A nanobody against a Thermogemmatispora phosphodiester glycosidase domain

The target was a phosphodiester glycosidase domain-containing protein from Thermogemmatispora. All structures and binding outcomes here are computed predictions, and none comes from an assay.

Target: MTACQEPINISITGSGTPSPTVITSTDGTSRPLDRWLMLATGVELRYEHWKGPSGNEDTIMITRFDPRRIALRVLYSPSTPHFISDWLKQEKGALAVINGGYFNDQGEATGLVVSDGQVYGSSYSGFGGMLYVDSQGAIHLRSLSQYPYSPGEQLQQATQSSPMLVLPGGKRTQFDADASSNRRTVVAFDKEGRLLFIISPDAAFSLDEFDDLLLASDLNIDVALNLDGGSSTGMYLNAGGQRFGVDSLTPVPIAIVLQPR

Starting nanobody: QVQLVESGGGLVQAGGSLRLSCAASGITVRKNFMAWYRQDPGKQRALVARIFTAGEKVYDDSVKGRFTISRDNAKNTVHLQMNSLKPEDTAVYYCNALDPDTGAEYWGQGTQVTVSS

Structure prediction before any mutation:
Amino acid sequence: MTACQEPINISITGSGTPSPTVITSTDGTSRPLDRWLMLATGVELRYEHWKGPSGNEDTIMITRFDPRRIALRVLYSPSTPHFISDWLKQEKGALAVINGGYFNDQGEATGLVVSDGQVYGSSYSGFGGMLYVDSQGAIHLRSLSQYPYSPGEQLQQATQSSPMLVLPGGKRTQFDADASSNRRTVVAFDKEGRLLFIISPDAAFSLDEFDDLLLASDLNIDVALNLDGGSSTGMYLNAGGQRFGVDSLTPVPIAIVLQPR
Amino acid sequence: QVQLVESGGGLVQAGGSLRLSCAASGITVRKNFMAWYRQDPGKQRALVARIFTAGEKVYDDSVKGRFTISRDNAKNTVHLQMNSLKPEDTAVYYCNALDPDTGAEYWGQGTQVTVSS
């Protein structure tokens, strides 16, 4: 039984004009579309063409990680924000960088941030979810409406954002989506417990469309959180001696960095 | 030029209701985090309610179940329905907008709500 508001057509293609069968990395190396490339043990990259119900389309960049092989940090620099490319350059040994949650024009997070154990901002108990690292170093993603943050929690890292797109078990959430398209950044876990970073860099989809496409995909999403989007969306992967990515269009004060364990 | 104009404040007896309105121009309420804050005499502004772009709503614990934030995208307005009012709800109420893409924040001039016992 399908209870969606309307049928969703998803088209994932590896070719088309000008949709090539390969994607060129920032160093000039080409990679095939629509398959996982293992760049290092537990570090995978995939590009896909996604097409929405009105024919709007984008090339989605997806990175997938074994969370046991990586450490996650949330970086916070409200007075000196950086483009995602610059965050990558500054963080020695970084495998990947993406943008984090929302912020105001003073660079201050509009929710909770924990960076290396230091707490900034405050949580809103009905607002979205958070990606976090617990006191044991394990990486998690949880709904803050279901499981609020407690100030007594000992978190190593955290960034709050909104909305939760998928709740545990692959269950689509209901939210009041703006119909306008934008650049999108999503963090997720699949049902095998792997961490995913997912961006839609060309502003093709409304958030509601993007959520439907995520669930219709073969990514096997268990839980997913929307991060800041639009001009903030950016991701770089630096692995296997190669660099892939799409930069943010503006400096961001909140970034998520993965480093090897 | 962004402008937020509050209306609907006034004097009401305890147990009564008021509906505050915030008319926005220069921004689209649908694309902003919209909020109501209030300021008690001698205190800083405090969040009362916020509606996020995805429709999630949050409330201060003191108003949960009594106040409801909503938006009307066609009229570009945000509302605060205030029921079961108490004397401690007496404050100046401010409309707030936060653009999640740029971080820009805007405030209205405020509207007085006075609840008599």
């Amino acid at each position: 039984m399908t209870a969606c508001q309307e049928p969703i057509n998803i088209s994932i293609t590896g070719s088309g004009t000008p949709s090539p069968t390969v994607i060129t990395s920032t160093d000039g190396t080409s990679r095939p579309l629509d398959r996982w490339l293992m760049l290092a043990t537990g570090v995978e990259l995939r590009y896909e063409h996604w097409k929405g119900p009105s024919g709007n389309e984008d090339t989605i960049m997806i990175t997938r990680f074994d969370p046991r092989r990586i450490a996650l940090r949330v970086l916070y620099s409200p007075s000196t924000p950086h483009f995602i490319s610059d965050w990558l350059k500054q963080e020695k040994g970084a495998l990947a960088v993406i943008n984090g949650g929302y912020f105001n024009d003073q660079g201050e997070a509009t929710g909770l941030v924990v960076s290396d154990g230091q707490v900034y901002g405050s949580s809103y108990s009905g607002f979205g979810g958070m990606l976090y690292v617990d006191s044991q170093g394990a990486i998690h993603l949880r709904s803050l409406s279901q499981y609020p943050y407690s100030p007594g929690e000992q978190l190593q890292q955290a960034t709050q954002s909104s909305p939760m797109l998928v709740l545990p078990g692959g269950k689509r959430t209901q939210f009041d989506a703006d119909a306008s398209s934008n650049r999108r950044t999503v963090v997720a876990f699949d049902k095998e417990g792997r961490l995913l970073f997912i961006i839609s860099p060309d502003a093709a989809f409304s958030l509601d469309e993007f959520d439907d496409l995520l669930l219709a995909s073969d990514l096997n999403i268990d839980v997913a959180l929307n991060l800041d989007g639009g001009s903030s969306t950016g991701m770089y992967l630096n692995a296997g001696g190669q660099r892939f990515g799409v930069d943010s269009l503006t400096p961001v004060p909140i970034a998520i960095v993965l480093q090897p364990r | 030029q962004v402008q937020l104009v509050e209306s609907g404040g006034g004097l009401v007896q305890a147990g009564g209701s008021l509906r505050l309105s915030c008319a926005a121009s220069g921004i689209t309420v649908r694309k902003n985090f919209m909020a109501w804050y209030r300021q008690d005499p001698g205190k800083q502004r405090a969040l009362v309610a916020r509606i996020f772009t995805a429709g999630e709503k949050v409330y201060d614990d003191s108003v949960k179940g009594r106040f409801t934030i909503s938006r009307d995208n066609a009229k570009n307005t945000v509302h605060l329905q205030m029921n079961s009012l108490k004397p401690e709800d007496t404050a100046v109420y401010y409309c707030n907008a936060l653009d999640p893409d740029t971080g820009a924040e805007y405030w209205g001039q405020g509207t007085q709500v006075t609840v008599s016992s």

Residues are numbered sequentially along each chain, without an antibody scheme. The nanobody began against a patch of target loops. Its CDR2 lay across the target's Tyr124, Phe127, Pro163 and Phe175, its framework Arg71 formed a salt bridge with target Asp176, and its CDR3 met target Tyr102, Asn104 and Asp105. Each design made swaps in the incumbent, the best binder so far, and was compared with it.

Design 1. K31R+A54L changed Lys31, which grazed the target's Asp178 and Ser180, and Ala54, which rested on its Pro163 and Phe175 and shared a backbone hydrogen bond with its Asp176. I'd call the pair a predicted loser for binding. No reliable pose emerged, and neither swap could be blamed alone.

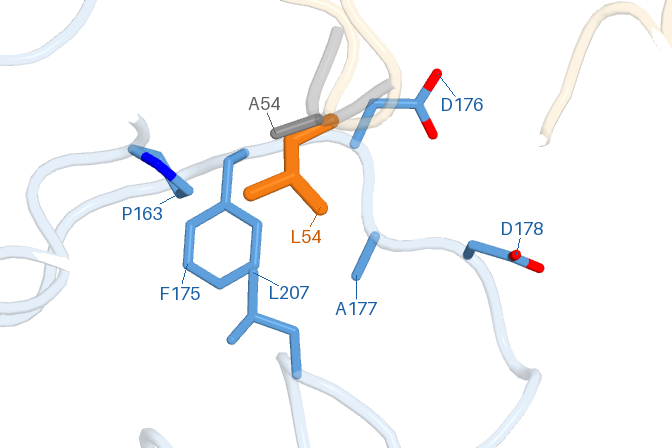
A54L laid onto the earlier pose near target Pro163, Phe175 and Asp176, with the old side chain gray, the new orange and the target blue. The close-ups each come from a single predicted structure, whose polar contacts are dashed; some don't hold up in repeat predictions, and the text doesn't count them.

Design 2. F33M+L98I replaced Phe33, lying against target Tyr102, and Leu98, against target Asn104 and Thr110. For binding, the combination was predicted to be harmful. The binder's placement became uncertain. Both swaps kept hydrophobic character, so side-chain shape may have mattered.

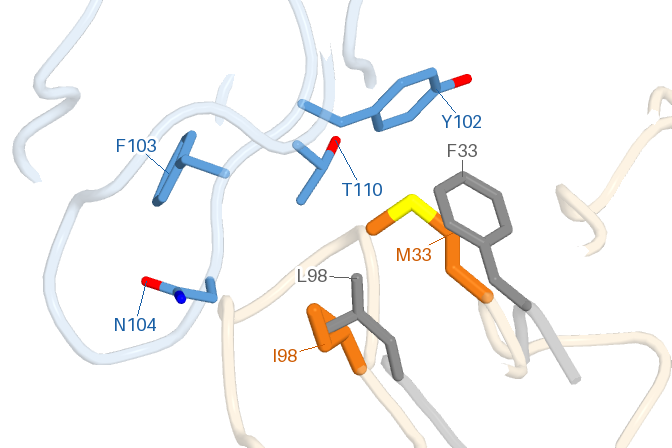
F33M+L98I beside target Tyr102, Asn104 and Thr110.

Design 3. E56Q+A104V altered Glu56, hydrogen-bonded to target Ser162 and the Gly128 backbone, and Ala104, which brushed target Asp105. With these swaps, predicted engagement was impaired. No dependable complex formed, perhaps because a neutral amide accepts hydrogen bonds less strongly than a carboxylate.

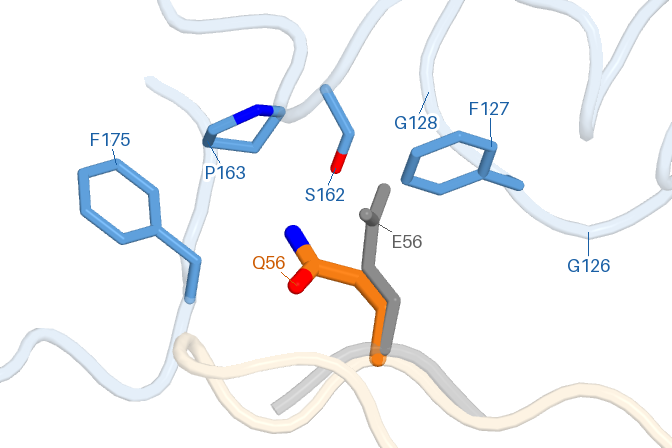
E56Q laid onto the earlier pose near target Gly128 and Ser162.

Design 4. T53L+D101E changed Thr53, just within reach of target Asp176, and Asp101, close to the like-charged target Asp228. I'd call this a loser for computed binding. The pose was unresolved. Glutamate retained the negative charge and presumably any repulsion, though Leu53 may also have contributed.

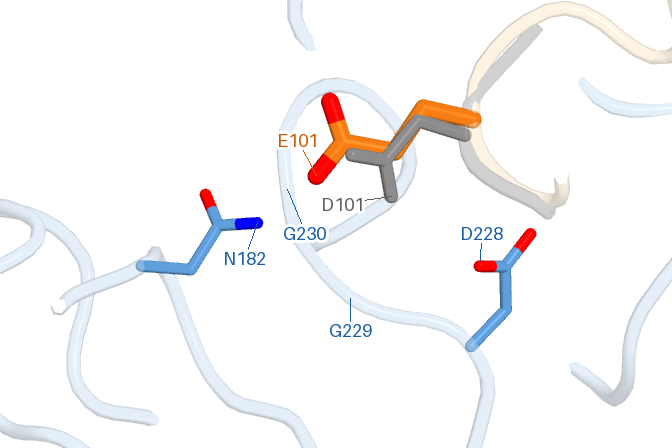
D101E laid onto the earlier pose near target Asp228.

Design 5. R30L+R50N removed two arginines: Arg30 hydrogen-bonded to the target's Ala177 backbone and leaned on its Asp178, while Arg50 skimmed its Tyr124. The modelled effect on binding was harmful, and no clear pose was found. Leucine's side chain cannot donate a hydrogen bond, and losing positive charge probably suited this acidic region poorly.

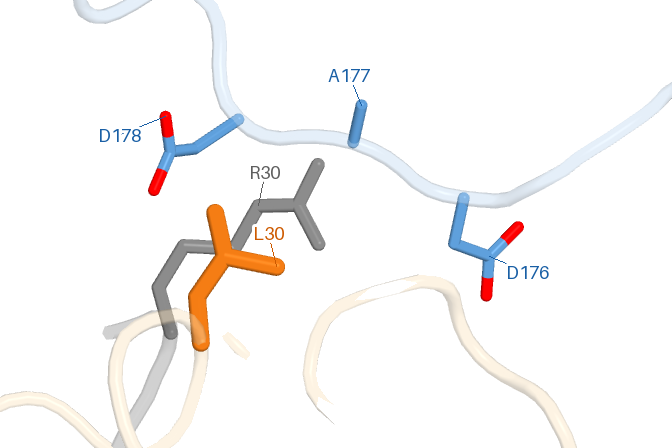
R30L beside target Asp176, Ala177 and Asp178.

Design 6. D101K reversed the binder's charge near target Asp228. Predicted engagement was greatly enhanced, and this design became the incumbent. The pose shifted, and Lys101 lay against target Asp105, joined to it by a backbone hydrogen bond. The binder's Phe33 left target Tyr102 for Thr110, Tyr124 and Phe127, while its Leu47 lost target Tyr124 and its Glu56 lost target Pro163. Relief of repulsion plausibly allowed a better seating.

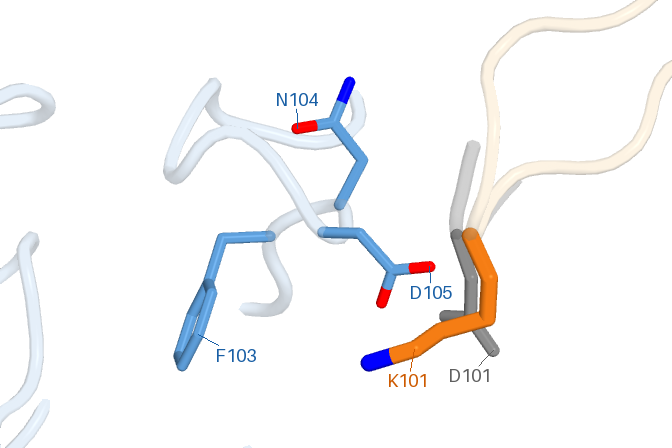
D101K near target Asn104 and Asp105, with the old binder laid onto the new pose.

Design 7. R30K+K101L changed Arg30, now holding target Asp176 by a salt bridge and a hydrogen bond to its backbone, and Lys101, against target Asp105. I'd call the pair a heavy loser for predicted binding. No credible pose remained. Lysine offers fewer hydrogen bonds than arginine, and leucine gave up a positive charge beside an acid; either could have mattered.

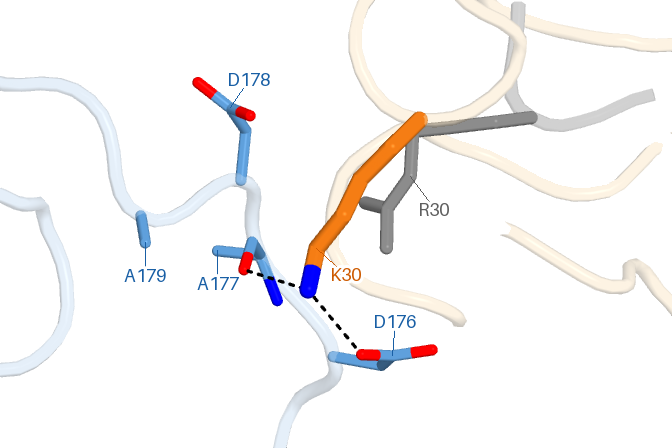
R30K beside target Asp176 and Asp178.

Design 8. E56D+L98M shortened Glu56, still bonded to target Gly128 and Ser162, and replaced Leu98, now on target Tyr124. For binding, this was computed to be harmful. Met98 kept the tyrosine contact, and Asp56 kept the Gly128 bond but lost Ser162, suggesting that aspartate was too short to serve both.

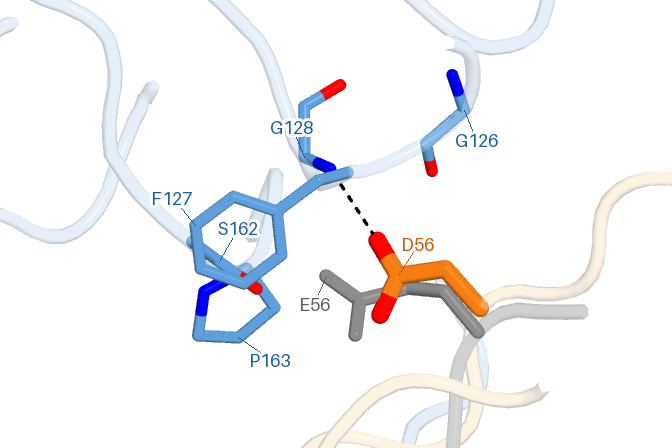
E56D beside target Gly128 and Ser162.

Design 9. V58E+L98H replaced Val58, which hardly met target Ser125, and Leu98, resting on target Tyr124. Engagement was predicted to be enhanced, and both swaps entered the incumbent. Glu58 settled against Ser125, while His98 only grazed Tyr124. The binder's Glu56 regained target Pro163, and its Arg71 added a hydrogen bond to the target's Asp176 backbone. Glutamate's longer reach may have helped, but neither swap was tried alone.

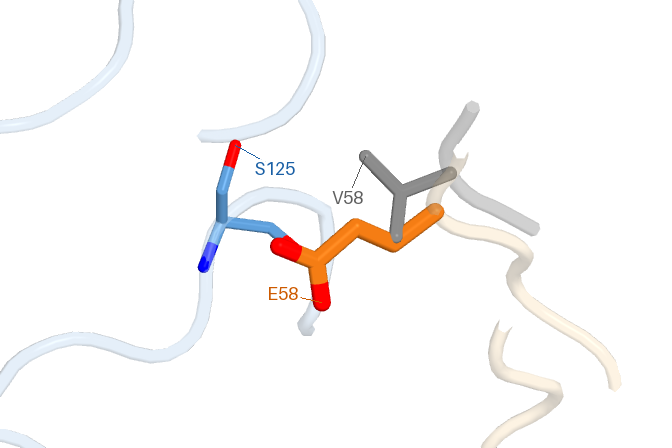
V58E beside target Ser125.

Design 10. F52P+K101T changed Phe52, nestled against the target's Tyr124, Gly126 and Phe127, and Lys101, on its Asp105. I'd call this a severe loser for modelled binding. The binder found no convincing position. Proline removed an aromatic ring from an aromatic patch and may have distorted CDR2, while threonine lacked lysine's charge.

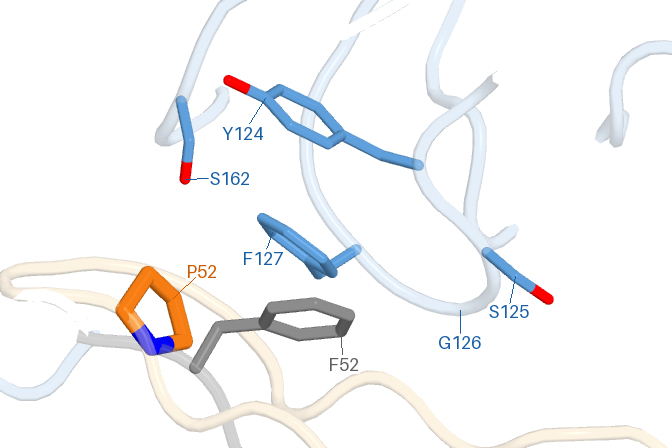
F52P beside target Tyr124, Gly126 and Phe127.

Design 11. F52N+K101F put a small amide against the same target patch and a ring in place of the lysine on target Asp105. For binding, the pair was predicted to be very harmful. The pose was again indeterminate. Asparagine probably covered the patch poorly, and phenylalanine offered the acid no complementary charge.

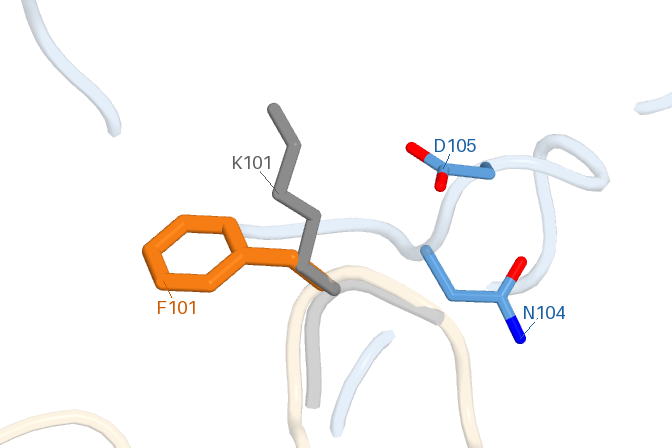
K101F laid onto the earlier pose near target Asn104 and Asp105.

Design 12. R50T+F52L replaced Arg50, now leaning on target Tyr124, and Phe52, on target Tyr124, Gly126 and Phe127. Expected engagement was sharply impaired, with no trustworthy pose. Lys101 was intact this time, strengthening the inference that Phe52 mattered, although the loss of Arg50 could also explain the result.

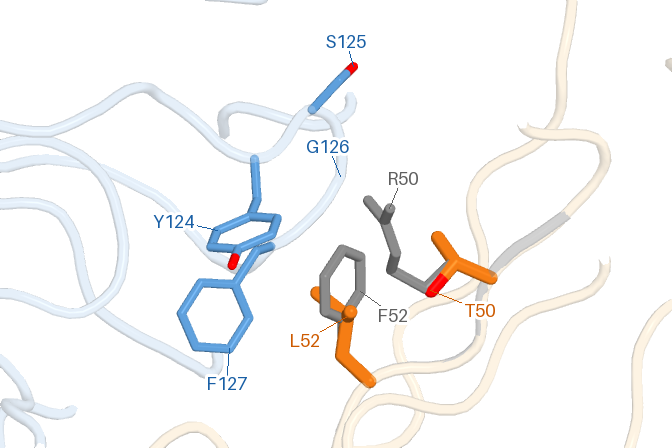
R50T+F52L laid onto the earlier pose near target Tyr124 and Phe127.

Design 13. A54F+P100L enlarged Ala54, which touched target Pro163 and bonded to the Asp176 backbone, and replaced Pro100, which brushed target Asn104 and Thr110. I'd call the pair a predicted winner for binding, and it became the incumbent. Phe54 kept the backbone bond and spread across target Ser162, Pro163, Phe175, Ala177 and Leu207, while Leu100 remained peripheral. The binder's Glu56 lost target Pro163, and its Arg71 and Asn73 each lost a hydrogen bond to target Asp176. Filling a largely hydrophobic hollow likely outweighed these losses, though Phe54's contribution was not isolated.

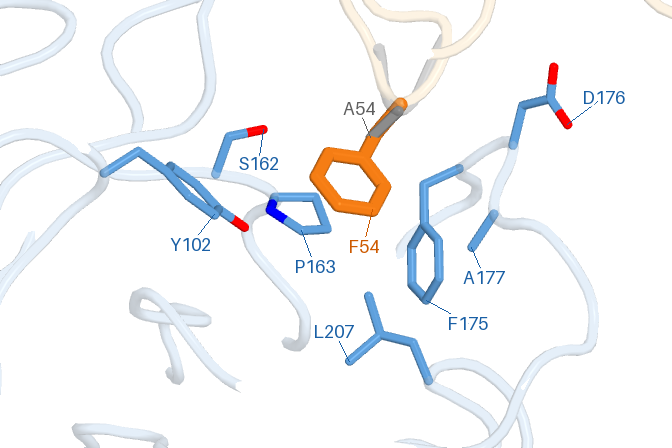
A54F among target Pro163, Phe175, Ala177 and Leu207.

Design 14. F54W+L100Q enlarged the ring in that hollow and replaced Leu100, which skimmed target Phe103, Asn104 and Thr110. The computed effect on binding was very harmful. The pose shifted: Trp54 gained target Tyr102 but lost Ala177, and Gln100 made only glancing contacts elsewhere. The binder's Phe33 returned to target Tyr102, leaving Thr110 and Tyr124, and new contacts from its Glu58 and Lys64 did not compensate. Tryptophan may have been too bulky for the previous seating.

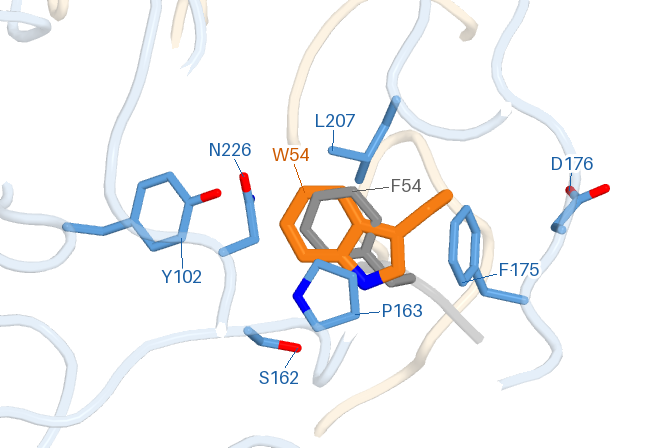
F54W among target Tyr102, Pro163, Phe175 and Leu207.

Design 15. R50K+F54R changed Arg50, on target Tyr124, and Phe54, in the hollow by target Pro163 and Phe175. Predicted engagement was badly impaired, and no firm pose emerged. Burying a charge among nonpolar side chains was a likely cost, though Lys50 may have added to it.

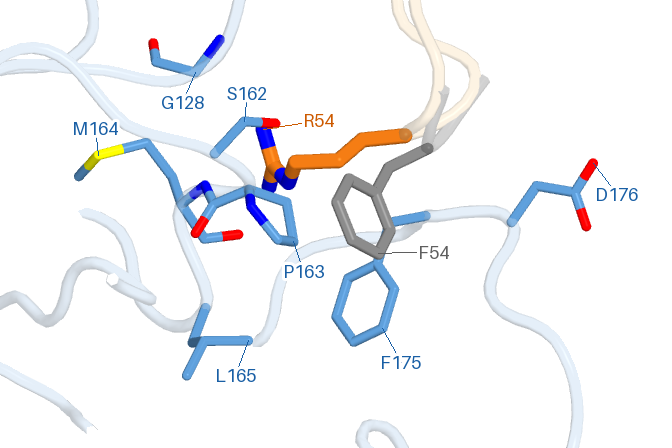
F54R laid onto the earlier pose near target Pro163 and Phe175.

Design 16. T53N replaced Thr53, in faint contact with target Phe127 and Asp176. I'd call it neutral for predicted binding, and the incumbent stayed. Asn53 touched the same residues just as lightly, consistent with a peripheral position. The binder's Phe54 gained target Tyr102 and its Asn73 bonded to target Asp176, without evident benefit.

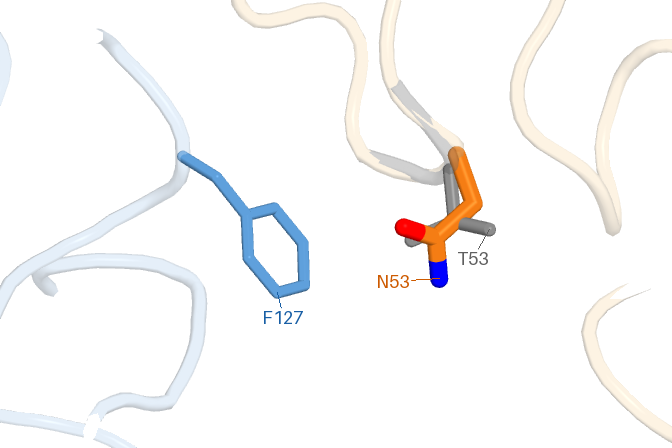
T53N beside target Phe127.

The best binder was design 13, carrying A54F+V58E+L98H+P100L+D101K. Its modelled interface was confident, and its predicted binding far surpassed that of the start.

Final nanobody: QVQLVESGGGLVQAGGSLRLSCAASGITVRKNFMAWYRQDPGKQRALVARIFTFGEKEYDDSVKGRFTISRDNAKNTVHLQMNSLKPEDTAVYYCNAHDLKTGAEYWGQGTQVTVSS

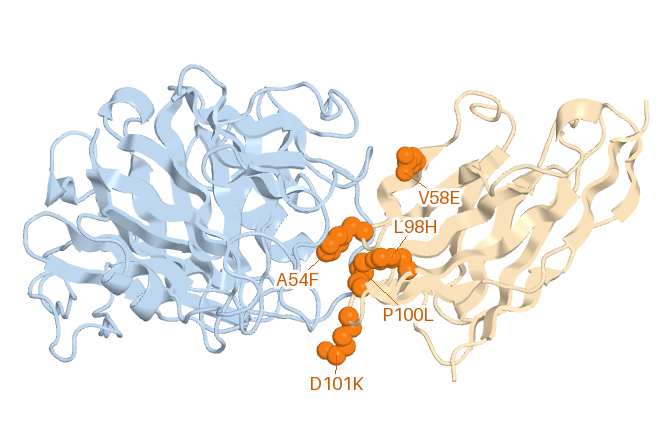
The final complex, with the target pale blue, the binder pale orange and side chains differing from the start as orange spheres.

The predictions favored a binder that met the target's acids with positive charge: Arg30 and Arg71 at target Asp176, and Lys101 by target Asp105, the only gain traced to a single swap. They favored binder Phe33, Phe52 and Arg50 over the target's aromatic Tyr124–Phe127 loop, and Phe54 in the hollow lined by target Pro163, Phe175 and Leu207. Binder Glu56 seemed to need both length and charge to span target Gly128 and Ser162, while Glu58 reached target Ser125.

Designs fared worse with an acidic or uncharged residue at binder position 101, a nonaromatic one at 52, glutamine or aspartate at 56, or leucine, tryptophan or arginine at 54. Those swaps came paired with others, so the case for avoiding each remains an inference.